Mutating a minibinder against CIC11C00000003294

Target, CIC11C00000003294: MLSTTPYYAVIFTSKLQDLSEEDLLLYAKLSDRMVELAADQDGYLGVDSARNEVGITVSYWRDLESIKEWKTNSEHTMARNQRKLFYKHYNTRIAVVEREYEFGLI

Starting binder: DDDDDLFSFIRSFFSLSLLIQKIFKKLGLKVSIFYRMRKGKDENGDTIYIFRLYFRIGKNSKPLTFEFIFIKKQ

A model of the two together, with the target as the first chain:
């Protein structure tokens, strides 16, 4: 079980630009920093992420205040202008997780 | 010490995964990458992280799958 419900999910969906090797490495470096910052933050519960061509990252948070702090930290790590250089498209949704059911382990 | 193992791996993870995806894409192969991290408490109330990494390298009917699990106590 991730946490006692309810808790919150931040759903980030994206497609990358066709990046040069240099820009891909910069993107990877900034992404690593964002993962580290999120994991250290109070209220962080976890993350599920998958990427093939489309990337989907769902991070899980105790409350909306934790998400607000995360938004600030993520914007300091990767500015809005940099996001547009890296992504063709991205979208963020914030949702409440009211119930969780699980079978198996991944 | 043990802290360095997990976060050192994470620091290299995206660079390596994106490079691998780019290389295999040139060969007509898709690489699917999934990861999961969970932050919790152990029986003593200390923070623990569980990180799972899953690769799938596939061409149609017979994909190769690799799974790695890392656990860190802080």
């Amino acid at each position: 079980m991730l946490s006692t419900t309810p808790y919150y999910a931040v759903i980030f969906t994206s497609k990358l630009q066709d990046l040069s090797e240099e820009d891909l490495l910069l993107y990877a470096k900034l992404s690593d920093r964002m993962v580290e910052l999120a994991a250290d933050q109070d209220g962080y519960l976890g993350v599920d992420s998958a990427r093939n061509e489309v990337g989907i990252t769902v991070s899980y948070w105790r409350d909306l205040e934790s998400i607000k702090e995360w938004k600030t930290n993520s914007e300091h790590t990767m500015a809005r202008n940099q996001r547009k250089l890296f992504y063709k498209h991205y979208n963020t949704r914030i949702a409440v997780v009211e119930r969780e059911y699980e079978f198996g382990l991944i | 010490d043990d802290d360095d193992d997990l976060f050192s791996f994470i620091r290299s993870f995206f660079s390596l995964s994106l490079l691998i995806q780019k290389i295999f894409k040139k060969l007509g192969l898709k690489v699917s990458i999934f990861y999961r991290m969970r932050k919790g408490k152990d029986e003593n109330g200390d923070t623990i992280y569980i990180f799972r990494l899953y690769f799938r390298i596939g061409k149609n009917s017979k994909p190769l799958t690799f799974e790695f699990i890392f656990i860190k106590k802080q």

The structures and binding effects below are plausible, but they were computed, not measured.

The first design changed arginine 38, on the binder's first strand, to glutamate. The arginine had touched the target's Leu2, hydrogen-bonded to the Val47 backbone and paired with Asp48. Predicted binding stayed about level, and the starting binder remained the current lead. Glu38 kept Leu2 and bonded to the Met1 backbone, while the binder's Arg52 lost the target's Ile106. The salt bridge from position 38 seemed dispensable.

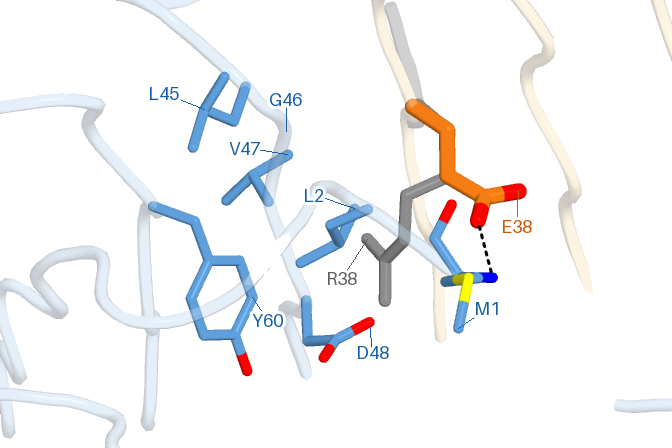
Arginine 38 (gray) to glutamate (orange), with target residues including Met1, Leu2 and Asp48 in blue. Throughout, dashed lines are the polar contacts of just the one model drawn; the text goes by what most predictions agree on, which may be fewer bonds.

Next door, lysine 39 went to glutamine. The lysine had lain against the target's Tyr44 and hydrogen-bonded to the backbones of Ala39, Gln41 and Leu45. The mutation compromised predicted affinity. No reliable pose emerged, but glutamine probably could not replace a long, charged side chain reaching toward backbone carbonyls.

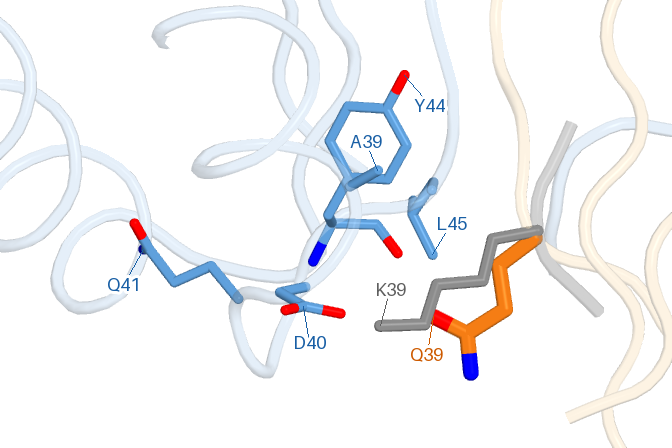
Lysine 39 to glutamine, overlaid on the current lead's pose near target Ala39, Gln41 and Tyr44.

Another design combined arginine 11 to valine and serine 12 to aspartate, in the binder's first helix, with lysine 30 to isoleucine in a loop. These had respectively paired with the target's Glu36, grazed Asp32 and touched Asn52. The computed verdict was reduced binding. Val11 met Asp32 instead, the other two made little or no contact, and the binder's Phe14 and Leu18 lost packing. The missing salt bridge was one plausible cause.

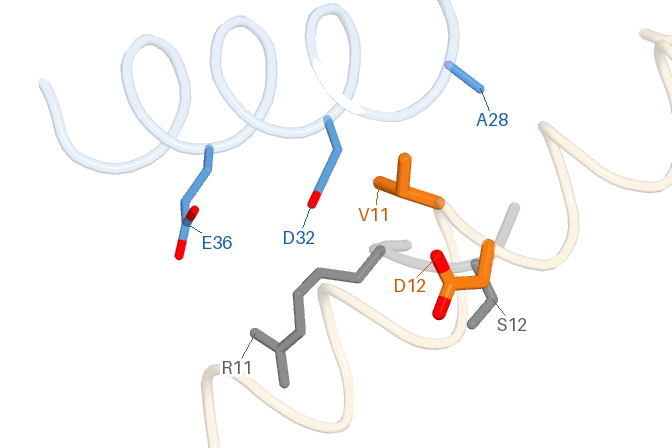
Arginine 11 to valine and serine 12 to aspartate, near target Asp32 and Glu36.

On the first strand, isoleucine 33 to valine, arginine 36 to glutamate, arginine 38 to lysine and lysine 39 to proline came together. The originals had bonded to the target's Arg51 backbone, Asp48, Asp48 again, and the Leu45 region. Modelled binding afterward was far weaker. The complex could not be placed reliably. Proline lacks the backbone NH used in strand pairing, and Glu36 may have repelled the target's Asp48, but neither was tested alone.

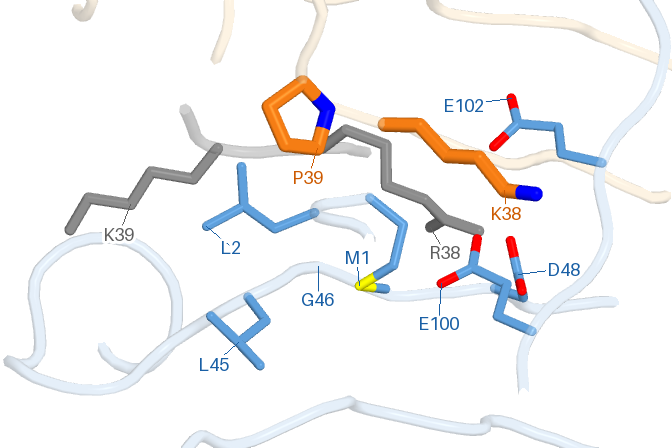
Arginine 38 to lysine and lysine 39 to proline, near target Leu45 and Asp48.

Then came lysine 22 to glutamate, tyrosine 35 to tryptophan, tyrosine 49 to serine and arginine 52 to histidine. Across the helix and two strands, these had touched the target's Leu24, Val47 and Ser49, Ala39, and Ile106, respectively. Predicted binding went down. With the pose uncertain, no single mutation could be blamed.

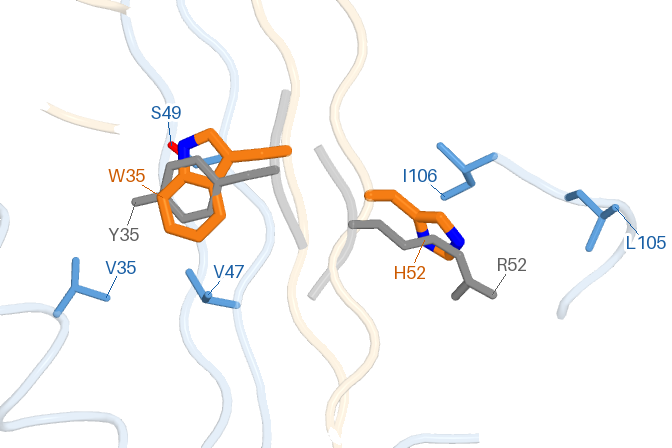
Tyrosine 35 to tryptophan and arginine 52 to histidine, near target Val47, Ser49 and Ile106.

Phenylalanine 14 to aspartate replaced a helix residue resting on the target's Ser31, Asp32 and Val35. The mutation cost predicted affinity. The model gave no dependable arrangement; likely it mattered that a nonpolar ring had become an acid beside the target's Asp32.

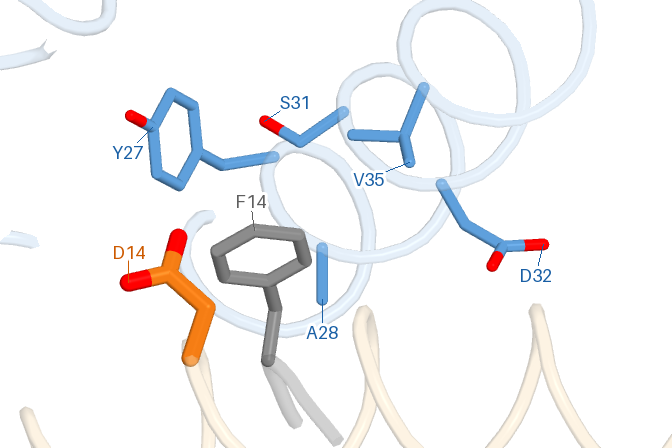
Phenylalanine 14 to aspartate, near target Ser31, Asp32 and Val35.

A helical turn earlier, isoleucine 10, which only brushed the target's Asp32 and Val35, became tryptophan. The predicted verdict was poorer binding. Trp10 made no closer contact. The binder's Lys22 gained a salt bridge to the target's Asp18, but Phe14 lost Val35 and Lys39 lost Gln41, suggesting that the bulk disturbed the fit.

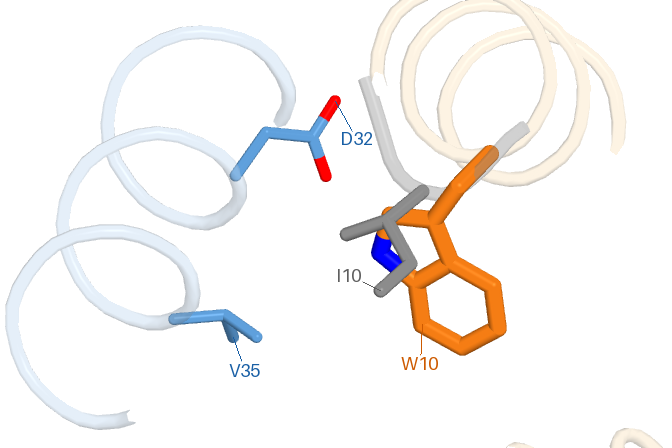
Isoleucine 10 to tryptophan, near target Asp32 and Val35.

Isoleucine 10 to phenylalanine was then joined by arginine 11 to asparagine and lysine 39 to tyrosine, replacing the residues facing the target's Val35, Glu36 and Tyr44. Computed binding was much weaker. No trustworthy pose resulted, though losing two positive charges against this acidic surface may have contributed.

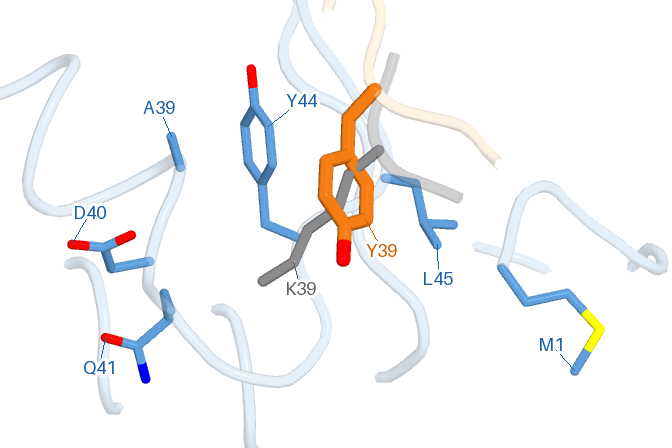
Lysine 39 to tyrosine, near target Ala39, Gln41 and Tyr44.

Arginine 11, the partner of the target's Glu36, was next changed to tyrosine alone. Predicted binding fell. The placement was unresolved, but as with valine and asparagine there, the salt bridge was no longer possible, which suggested that the charge mattered.

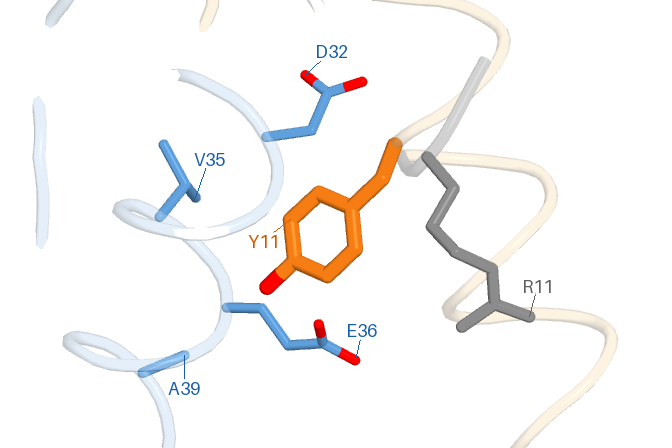
Arginine 11 to tyrosine, near target Asp32 and Glu36.

Methionine 37 to isoleucine altered a strand residue whose backbone paired with the target's Val47. The mutation boosted predicted affinity, and this design became the current lead. Ile37 kept the pairing and added side-chain packing on Val47, perhaps because a beta-branched residue suits a strand. The backbone of binder residues 13 to 15 also bonded to the target's Asp32, while helix contacts with Tyr27, Arg51 and Glu53 disappeared.

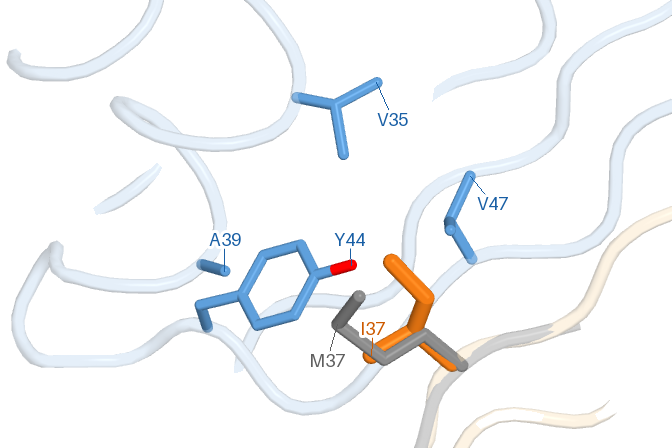
Methionine 37 to isoleucine, near target Val35 and Val47.

On that background came aspartate 3 to arginine, leucine 18 to arginine and glycine 40 to glutamate. Only the leucine had made steady contact, with the target's Leu24 and Ala28. The modelled verdict was improved binding, and all three mutations were carried forward. Arg3 paired with the target's Asp40, Arg18 kept Ala28 and paired with Asp32, and Glu40 made no lasting contact. Matching the acidic target helix probably outweighed some lost Phe14 packing, though no mutation was isolated.

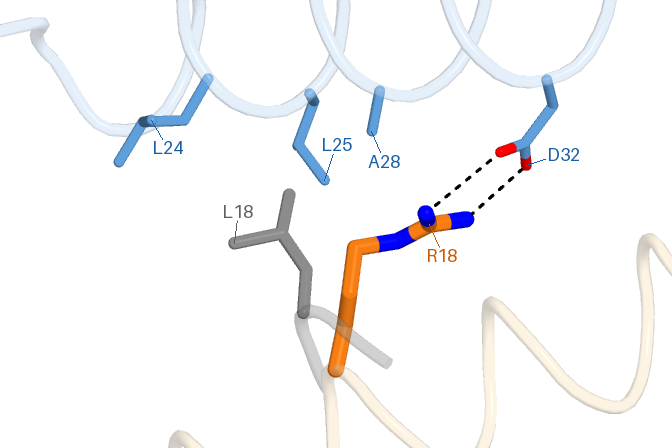
Leucine 18 to arginine, near target Ala28 and Asp32.

The following design carried phenylalanine 7 to leucine, lysine 30 to aspartate, arginine 36 to aspartate and lysine 39 to arginine. The originals had engaged the target's Glu36 and Ala39, Asn52, Asp48, and the Tyr44 region, respectively. Expected binding was far weaker. No convincing pose was found. Asp36 may have repelled the target's Asp48, and the accompanying changes left arginine's own effect at 39 unknown.

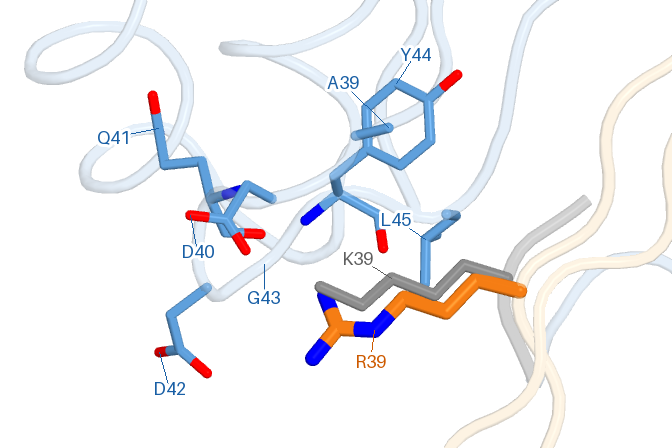
Lysine 39 to arginine, overlaid on the current lead's pose near target Ala39, Gln41 and Tyr44.

Phenylalanine 34 to alanine, tyrosine 35 to methionine and arginine 38 to phenylalanine replaced strand residues covering the target's Val47 to Ala50, plus Leu2. Predicted binding dropped sharply. Ala34 kept only Ala50, Phe38 kept only Leu2, and Met35 held its Ser49 pairing while touching the target's Val35. The binder shifted, and its Arg3 lost Asp40. Thinner packing along the strand may have let it slide.

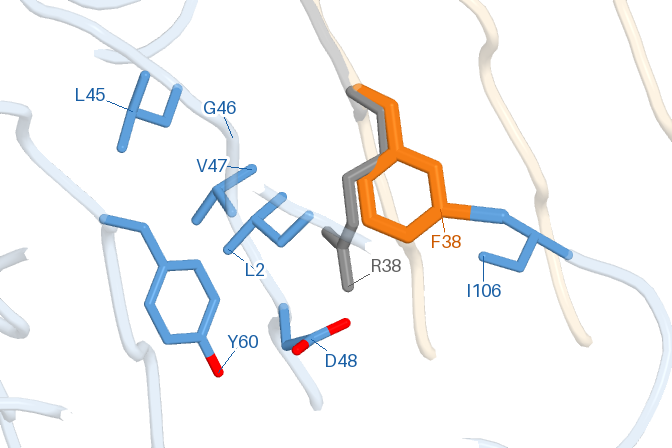
Arginine 38 to phenylalanine, near target Leu2, Val47 and Asp48.

Next were phenylalanine 14 to glutamate, lysine 22 to leucine, arginine 36 to phenylalanine and tyrosine 49 to phenylalanine. These had contacted the target's Asp32 and Val35, Glu21, Asp48, and Ala39, respectively. The mutations severely compromised predicted affinity. Glu14 sat against the target's Asp32, which lost its salt bridge to Arg18. Leu22 and Phe36 offered only packing in place of salt bridges, and Phe49 hardly reached Ala39. Poorer charge matching was a likely cause.

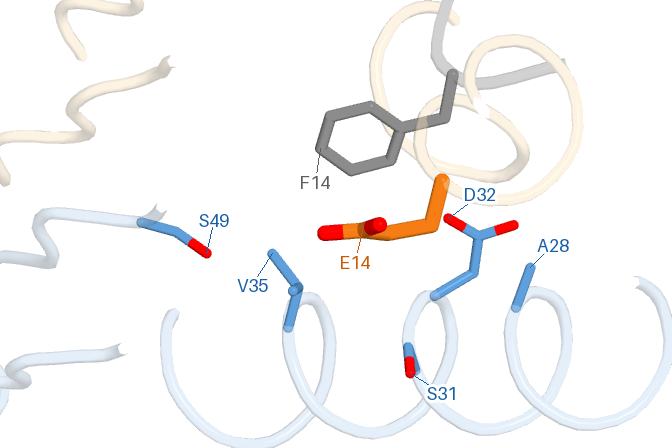
Phenylalanine 14 to glutamate, near target Ala28, Ser31 and Asp32.

Phenylalanine 7 to tyrosine added a hydroxyl to a helix residue lying on the target's Glu36 and Ala39. The computed verdict was better binding, making this the current lead. Tyr7 kept Glu36 and hydrogen-bonded to Asp40, while the binder's Leu6 and Ile10 gained packing. The hydroxyl apparently suited this acidic patch.

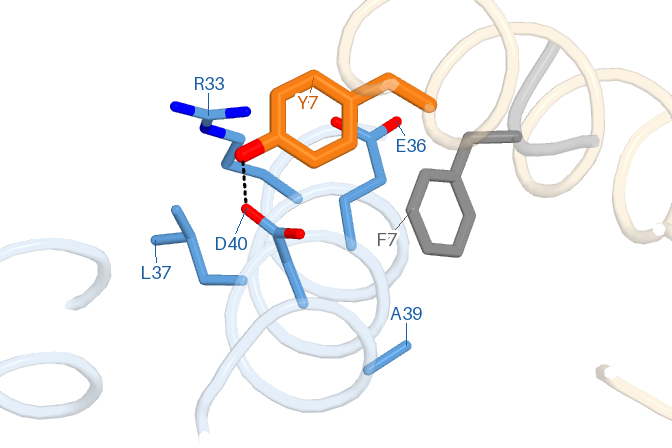
Phenylalanine 7 to tyrosine, near target Glu36 and Asp40.

Serine 12 to glycine, tyrosine 35 to lysine, tyrosine 49 to phenylalanine and phenylalanine 55 to valine followed together. Tyr35 had touched the target's Val47 and Ser49, Tyr49 had bonded to Ala39, and the others had no steady contact. Predicted binding was stronger, and all four were kept. Lys35 retained Ser49, Phe49 rested on Ala39 without the hydrogen bond, and the binder's Pro63 reached Ile106. These contacts did not clearly explain the gain.

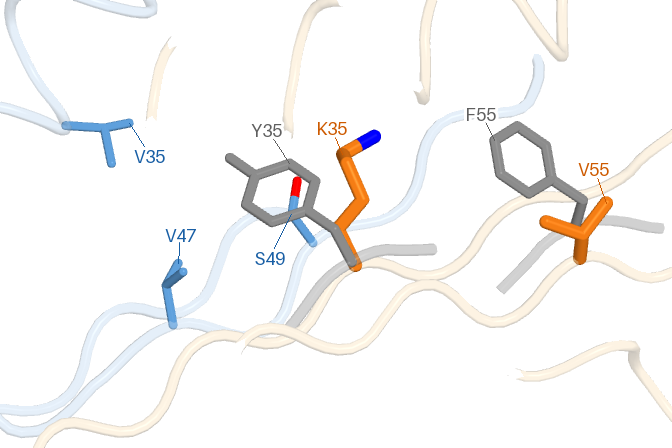
Tyrosine 35 to lysine and phenylalanine 55 to valine, with target Val35, Val47 and Ser49.

That design was the best overall, predicted to bind far better than the starting binder: DDRDDLYSFIRGFFSLSRLIQKIFKKLGLKVSIFKRIRKEKDENGDTIFIFRLYVRIGKNSKPLTFEFIFIKKQ

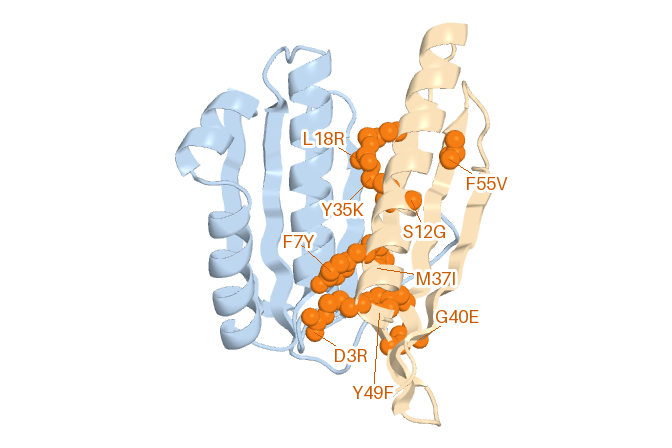
The final complex, with the target pale blue, the binder pale orange and mutated side chains as orange spheres.

Against this target, the predictions favored a binder strand whose residues 35, 37 and 39 paired with the backbone of the target's Ser49, Val47 and Leu45. Isoleucine suited position 37 and lysine 39. Arg36 faced the target's Asp48 and Phe34 packed alongside, while 38 tolerated glutamate and neither 35 nor 49 required tyrosine.

On the binder helix, the predictions favored arginines at 3, 11 and 18 opposite the target's Asp40, Glu36 and Asp32, tyrosine at 7, and nonpolar Ile10 and Phe14 over the target's Val35. They argued against tryptophan at 10, acids at 14 and replacing Arg11 or Lys39. Replacing Arg36 also looked risky, although it was only tried alongside other mutations.